# Substitutions in a nanobody against a Phenylobacterium DUF6894 protein

An arginine, set in a loop close to an aspartate, marked the site studied on this DUF6894 domain-containing protein from Phenylobacterium. The site also included strand phenylalanines and a helix bearing both acidic and hydrophobic side chains. The binder was a 119-residue nanobody (VHH). All structures were computed, and each outcome came from comparing modelled interfaces rather than from measurement.

Target sequence: MARYFFHFGDTPRGVDVRGQELPDHNTARIEAVRLLGEVLRDKAGEFWDEQSMKLIITDEAGLMLFVLDVSAIEAPAVTRLRKGPRLID

Starting nanobody: QVQLVESGGGLVQAGGTLKLSCAASGSSLRLYNMAWYRQAPGKQRELVASITLFGNTDYADSVKGRFTISKDNAENTLYLRMNSLKPEDTAVYYCKATESWFSPPKDYWGQGTQVTVSS

In silico complex, binder last:
Amino acid sequence: MARYFFHFGDTPRGVDVRGQELPDHNTARIEAVRLLGEVLRDKAGEFWDEQSMKLIITDEAGLMLFVLDVSAIEAPAVTRLRKGPRLID
Amino acid sequence: QVQLVESGGGLVQAGGTLKLSCAASGSSLRLYNMAWYRQAPGKQRELVASITLFGNTDYADSVKGRFTISKDNAENTLYLRMNSLKPEDTAVYYCKATESWFSPPKDYWGQGTQVTVSS
């Protein structure tokens, strides 16, 4: 058992001050993938405002163990179509 | 955006028990960090108890061993069970939800429920 801390974004500030007791690193990274999937599912619309999300896992000493990074790219052609109303695809 | 409505407050004798509820709508509480705050007349709002989306809890020293925070994701409701109530626990109790998936973090507050503990 070890304590793992889950932080969203580029900084561990204020996201997970208590941590979670888990058996090992592999369990921690699997839980991180599951949590990321839940956030993407529930916040799918908001994801597109920033087109990226990062989840950082540290140990109790603050050592970075894993980083999960999700990003999306909108092609310039799609951007122009979205900003040009009255066109029907 | 989540809306929070507290309930379960009231008048209770010292030594009594009370259970507060914070019902959420508009969004699931599953992914929110939740907390109870209280504010007595003429005082600053203070943290009472918190529970992370992972289920980790923390308590103010003045309530440790007497209060229990819990979250029921199926009912979309946060709870605060208050045992061994004291007159100094008299306050308006507020529910808070914090969303931190994207910067900056966002806080959402309920309207509050009055708890009055008579001696």

Residues were numbered sequentially along each chain, not by an antibody scheme. Each variant was built on the baseline, the best design up to that point, and compared with it. All substitutions were in the nanobody.

## p.Arg30Phe

Arg30 in CDR1 formed a salt bridge with Glu38 on the target helix. Replacing it with phenylalanine was predicted to destabilize the complex, and the baseline was kept. The model could not place the variant reliably, perhaps because a neutral ring cannot pair with the carboxylate.

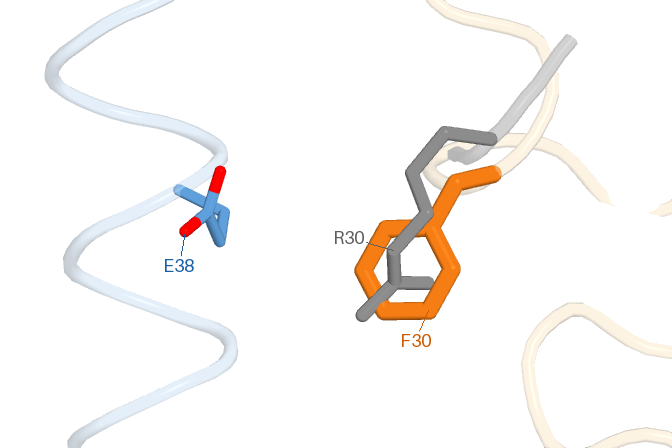
Position 30 in p.Arg30Phe beside target Glu38, with the old side chain in gray, the new one in orange and the target in blue. These views use one predicted model apiece and draw its polar contacts as dashes; the discussion ignores those that don't recur across predictions.

## p.Trp101Phe

Trp101 in CDR3 lay against target Phe8, Val39 and Lys43. The phenylalanine variant ranked higher and became the baseline. Phe101 kept Phe8 and Val39 but left Lys43, while binder Asn56 stopped resting on target Arg18. The smaller ring may have fitted the hydrophobic patch more comfortably.

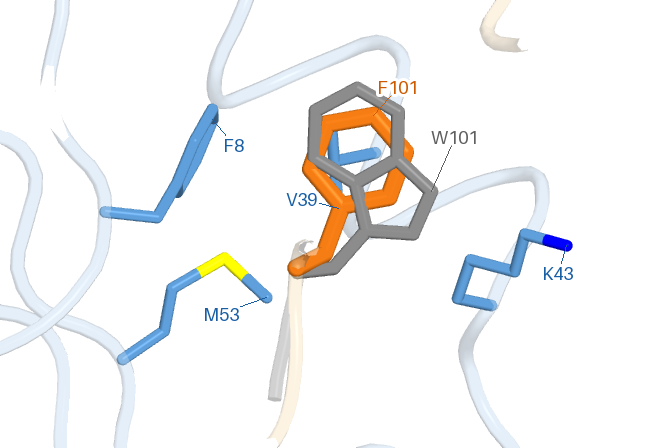
p.Trp101Phe with target Phe8, Val39, Lys43 and Met53.

## p.Phe102Met

The neighbouring Phe102 touched target Lys43, Glu46, Phe47, Glu50 and Met53. Methionine was expected to reduce affinity and was not adopted. No dependable binding mode emerged. With the rest of this baseline unchanged, a flexible chain may have been a poor substitute for the broad ring.

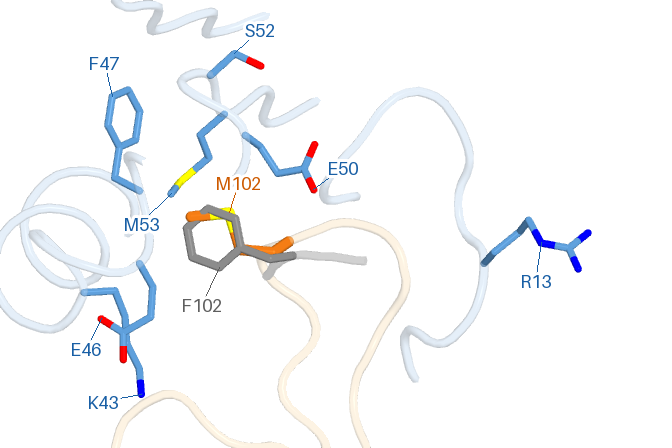
p.Phe102Met with target residues including Lys43, Glu46, Phe47, Glu50 and Met53.

## p.Asn56Gln + p.Ser103Ile

Asn56 in CDR2 hydrogen-bonded to target Asp16 and the backbone of Gly19, and Ser103 in CDR3 made a backbone hydrogen bond with target Glu50. The variant ranked lower and was set aside. Its placement was uncertain. Either the longer amide or the branched hydrophobic side chain could have disturbed these polar contacts.

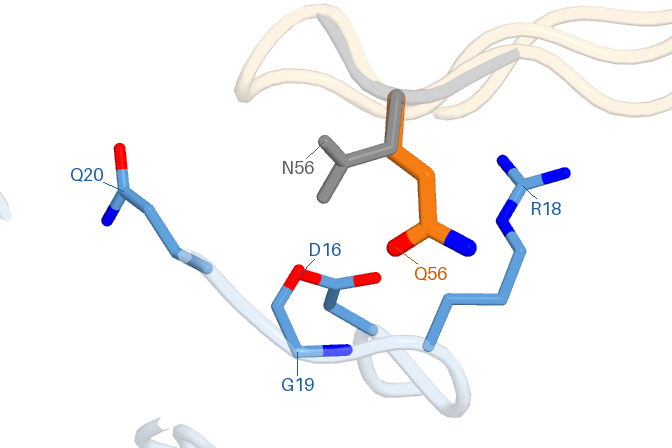
p.Asn56Gln, laid onto the earlier design's pose, with target Asp16, Arg18, Gly19 and Gln20.

## p.Glu99Asp

Glu99 in CDR3 paired with target Lys43 but also sat near the like-charged Glu46. By the model, the aspartate variant was less likely to bind, so the baseline stood. Its orientation was unresolved. The charge was conserved, which suggested that reach mattered in this particular loop context.

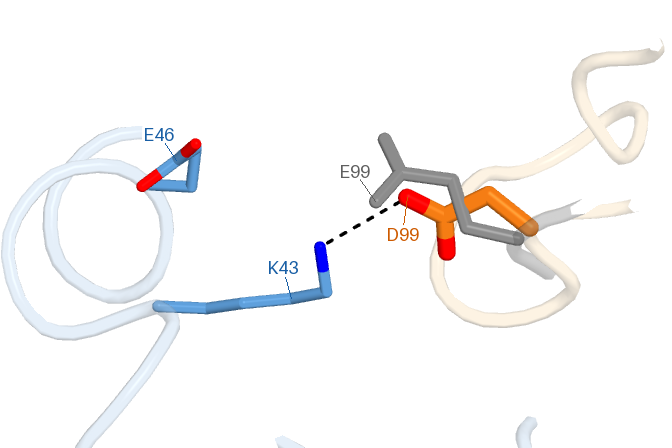
p.Glu99Asp with target Lys43 and Glu46.

## p.Tyr32Asp

Tyr32 in CDR1 hydrogen-bonded to target Lys43. Aspartate was predicted to be deleterious and was dropped. The model settled on no clear arrangement. Although a carboxylate can pair with lysine, this one may have been too short, or too near the acidic residues of the target helix.

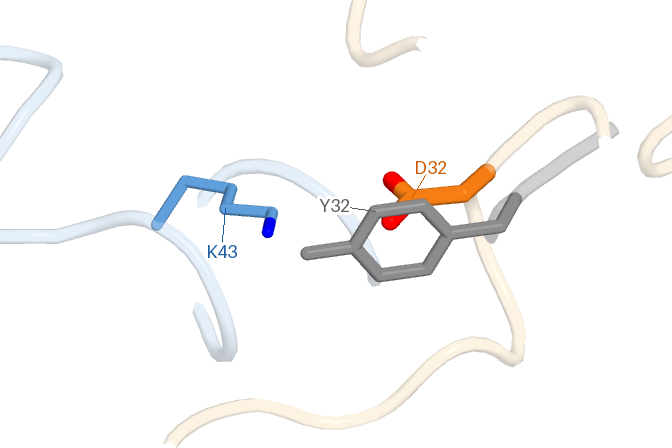
p.Tyr32Asp with target Lys43.

## p.Phe54Arg + p.Ser103His

Phe54 in CDR2 nestled among target Phe6, Asp16, Gln20 and Leu35, while the Ser103 backbone bonded to target Glu50. Together the substitutions were predicted to destabilize the complex severely, and neither was kept. No reliable complex was obtained. Putting a charge against Phe6 and Leu35 was a plausible cause, although the histidine's share could not be separated.

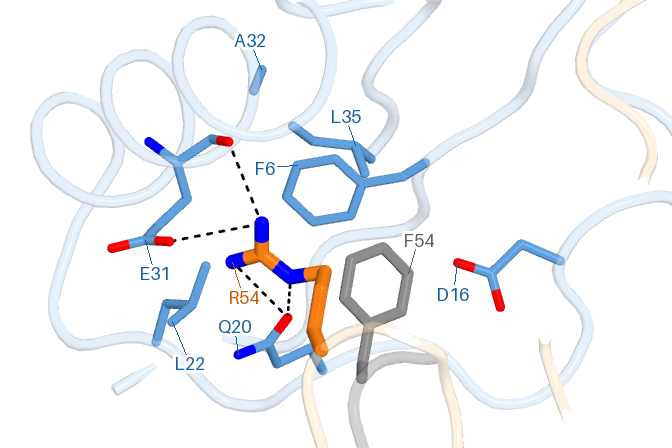
p.Phe54Arg with target residues including Phe6, Asp16, Gln20 and Leu35.

## p.Thr52Ser + p.Asn56Ser

In CDR2, Thr52 rested on target Asp16, and Asn56 bonded to Asp16 and the Gly19 backbone. The pair was predicted to be neutral, leaving the baseline in place. Ser52 only grazed target Arg18, whereas Ser56 lay against it and made a backbone hydrogen bond. Binder Thr57 lost its own backbone bond to Arg18, and Phe102 parted from target Glu50. Gains and losses apparently cancelled.

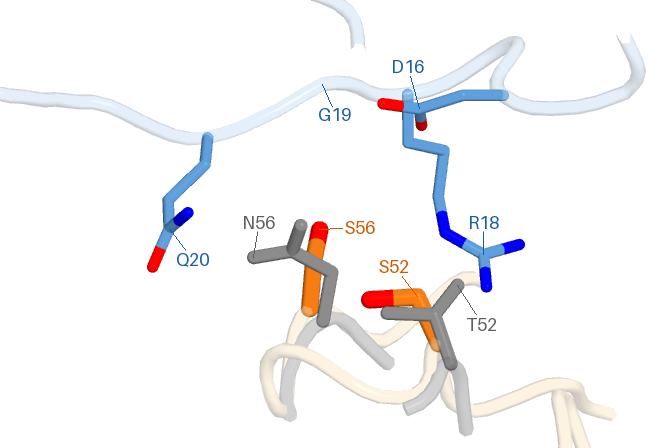
p.Thr52Ser + p.Asn56Ser with target Asp16, Arg18, Gly19 and Gln20.

## p.Leu31Met

Leu31 in CDR1 sat against Glu38, Val39 and Asp42 on the target helix. The methionine variant ranked far lower and was discarded. It could not be docked with confidence. Since methionine is also hydrophobic, leucine's compact, branched shape probably mattered.

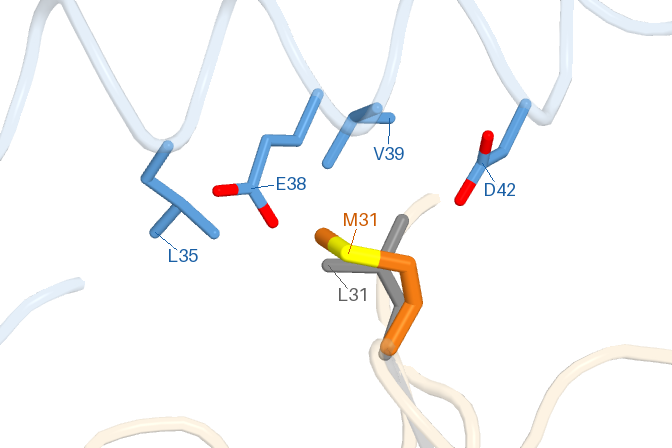
p.Leu31Met with target Leu35, Glu38, Val39 and Asp42.

## p.Leu31Glu

The same leucine, lying on target Glu38, Val39 and Asp42, was next changed to glutamate. A large reduction in affinity was expected, and Leu31 stayed. The pose was again uncertain. Besides losing the leucine shape, the variant would have placed a negative charge near the helix carboxylates.

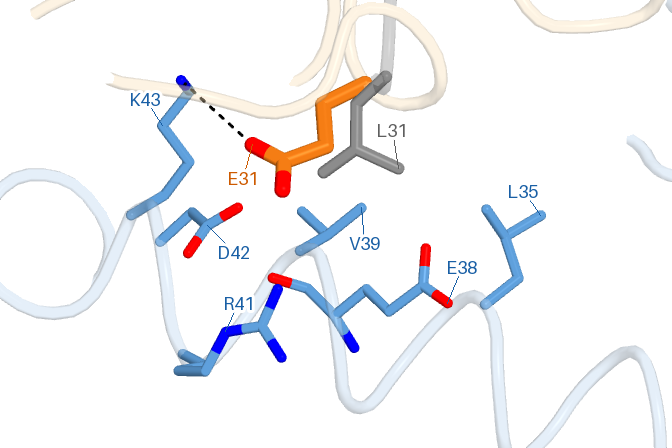
p.Leu31Glu with target residues including Glu38, Val39 and Asp42.

## p.Asn56Ser + p.Glu99Asp + p.Phe102Met

Asn56 bonded to target Asp16 and Gly19, Glu99 paired with Lys43 near Glu46, and Phe102 covered Lys43, Glu46, Phe47, Glu50 and Met53. The combination was predicted to stabilize the complex greatly and became the baseline.

Ser56 hydrogen-bonded to target Arg18, including through backbone. Asp99 kept the Lys43 salt bridge without the close approach to Glu46, and Met102 merely brushed target Phe8. Elsewhere, binder Thr52 gained a hydrogen bond to Asp16, Ser100 met Val15, and Phe101 reached Leu35. The binder lost the bond from Tyr32 to Lys43, along with the Thr57 backbone bond and Asp58 salt bridge to Arg18.

Both CDR3 substitutions had ranked lower alone, and Ser56 had been part of a neutral pair. The benefit therefore seemed cooperative, possibly because CDR3 settled differently against the target.

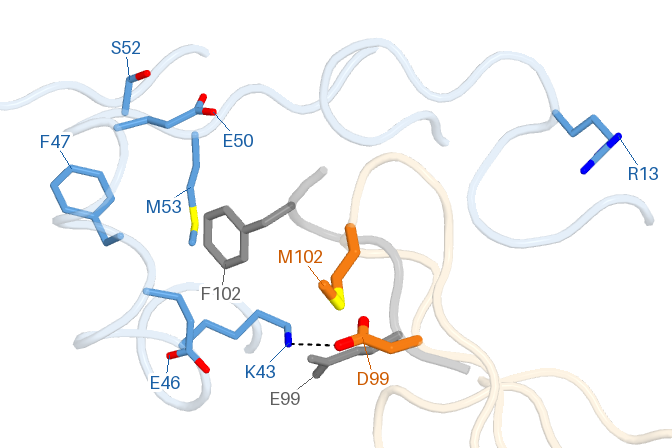
p.Glu99Asp and p.Phe102Met with target residues including Lys43, Glu46, Phe47 and Met53.

## p.Asp58Ser + p.Ser103Asn

Asp58 in CDR2 now made only slight contact with target Arg18, and Ser103 had no consistent partner. This variant was more likely to bind, by the model, and was carried forward. Ser58 hydrogen-bonded to Arg18 and Asn103 to target Arg13. Binder Ser56 and Pro105 came to rest on Arg18 and Arg13 respectively, while Thr52 lost its bond to Asp16. Closer engagement of the arginines was the likely reason, though neither substitution was tested alone.

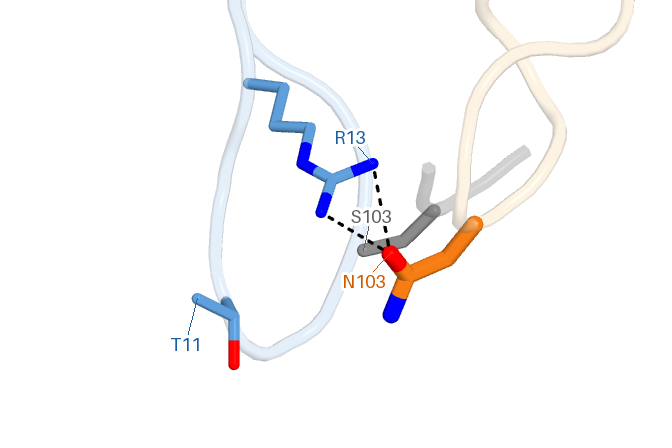
p.Ser103Asn with target Thr11 and Arg13.

## p.Asn33Tyr + p.Asn103Lys + p.Pro104Val

Asn33 in CDR1 bonded to the backbone of target Val15. Asn103 bonded to target Arg13, which Pro104 touched lightly. The variant was predicted to be strongly deleterious and was rejected. Its position on the target was poorly defined. A bulky ring at 33, a positive charge facing Arg13 and the loss of proline's rigidity could each have contributed.

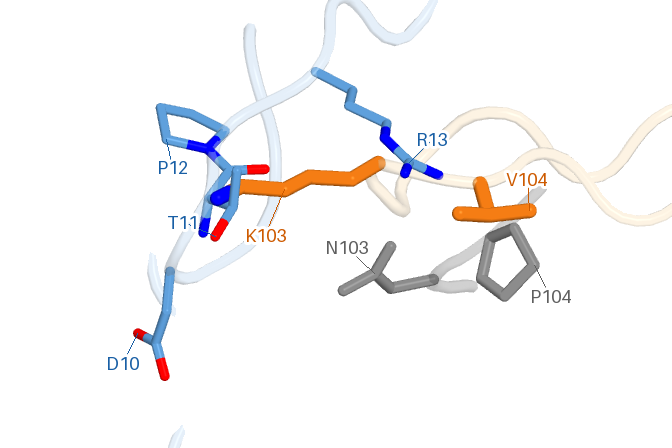
p.Asn103Lys and p.Pro104Val, laid onto the earlier design's pose, with target Asp10, Thr11, Pro12 and Arg13.

## p.Leu31Asn + p.Thr57Ser + p.Asp99Glu

Leu31 lay on target Glu38, Val39 and Asp42, Thr57 in CDR2 skimmed Arg18, and Asp99 paired with Lys43. The variant ranked far below the baseline, which was retained. No trustworthy pose was found. The result agreed with the earlier losses at Leu31, but the other substitutions may also have counted.

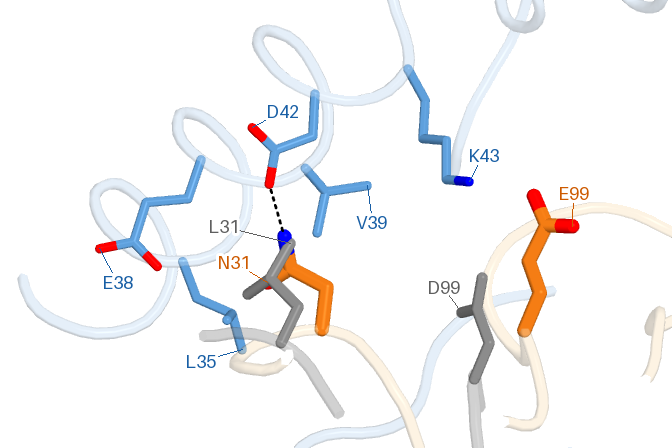
p.Leu31Asn and p.Asp99Glu with target Leu35, Glu38, Val39, Asp42 and Lys43.

## p.Ser56Asn + p.Ser100Leu + p.Met102Phe

Ser56 lay against target Arg18 and bonded to it. Ser100 in CDR3 touched target Val15 and bonded to its backbone, and Met102 grazed Lys43. These substitutions were expected to reduce affinity sharply and were not retained.

The nanobody shifted. Asn56 touched Arg18 without the hydrogen bond, Leu100 met target Phe8, and Phe102 lay on Glu46 and Glu50. Binder Tyr32 regained Lys43 and Leu53 reached Phe8, but Lys96 approached the like-charged Arg13. Binder Asn33 and Leu53 lost Val15, and Thr52 lost Asp16. The new packing apparently did not compensate for releasing this target loop.

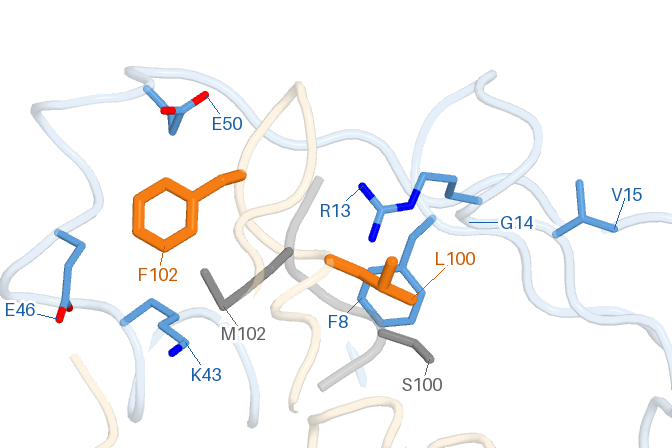
p.Ser100Leu and p.Met102Phe with target residues including Phe8, Val15, Glu46 and Glu50.

## p.Ser50Asp

Ser50 in CDR2 had no stable contact with the target. Aspartate was expected to enhance affinity, and the variant became the baseline. Asp50 formed a salt bridge with target Arg18, which probably explained the gain, since an idle position now offered a complementary charge.

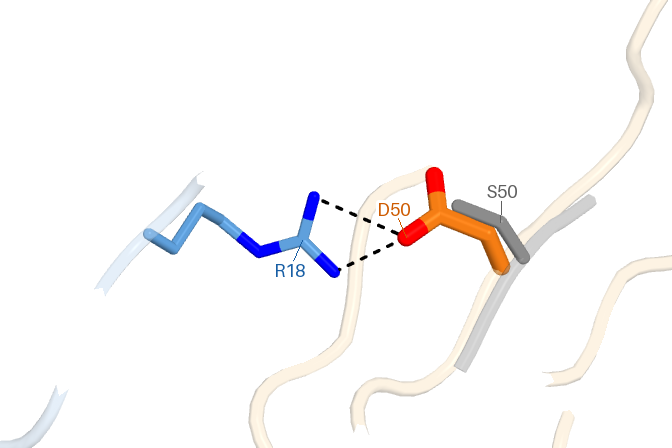
p.Ser50Asp with target Arg18.

## p.Ser58Trp

In this baseline, Ser58 made only marginal contact with target Arg18. The tryptophan variant ranked lower, and serine was kept. Trp58 was just as peripheral to Arg18, so the contacts did not explain the decline.

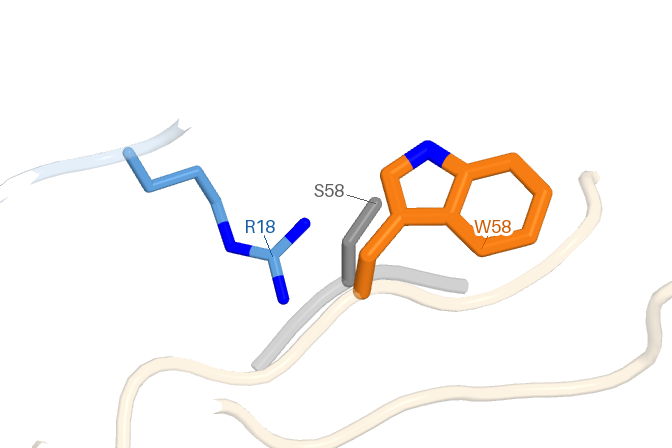
p.Ser58Trp with target Arg18.

## The resulting design

The best design carried p.Ser50Asp + p.Asn56Ser + p.Asp58Ser + p.Glu99Asp + p.Trp101Phe + p.Phe102Met + p.Ser103Asn. It ranked far higher than the starting nanobody, and its interface was predicted with confidence.

Final nanobody: QVQLVESGGGLVQAGGTLKLSCAASGSSLRLYNMAWYRQAPGKQRELVADITLFGSTSYADSVKGRFTISKDNAENTLYLRMNSLKPEDTAVYYCKATDSFMNPPKDYWGQGTQVTVSS

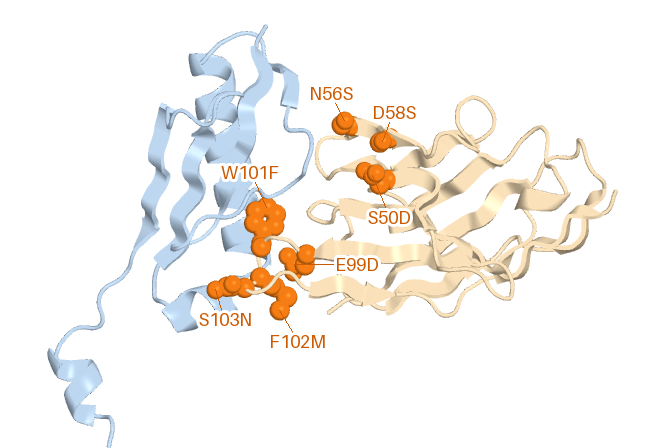
The whole final complex, with the target in pale blue, the binder in pale orange and side chains that differ from the start as orange spheres.

## What the target favored in a binder

The predictions favored a hydrophobic centre of well-fitted side chains. Binder Leu31 lay on the target helix, Phe54 covered Phe6, Val15 and Leu35, and Phe101 spanned Phe8, Val15, Leu35, Val39 and Lys43. Phenylalanine was preferred to tryptophan at 101, and every variant that replaced Leu31 or Phe54 ranked far lower.

Around this centre, the model favored complementary charges: binder Arg30 for target Glu38, Asp50 for Arg18, and Asp99 for Lys43. Small polar residues held the target loop, with Asn33 and Ser100 bonding to the Val15 backbone, Ser56 to Arg18, and Asn103 to Arg13. Asp99 and Met102 were favored only when introduced together, alongside Ser56.

The predictions argued against removing the positive charge at 30, placing charges in the hydrophobic centre, or adding bulk at 58. Combinations that enlarged the small polar residues holding the loop from Arg13 to Arg18 were also disfavored.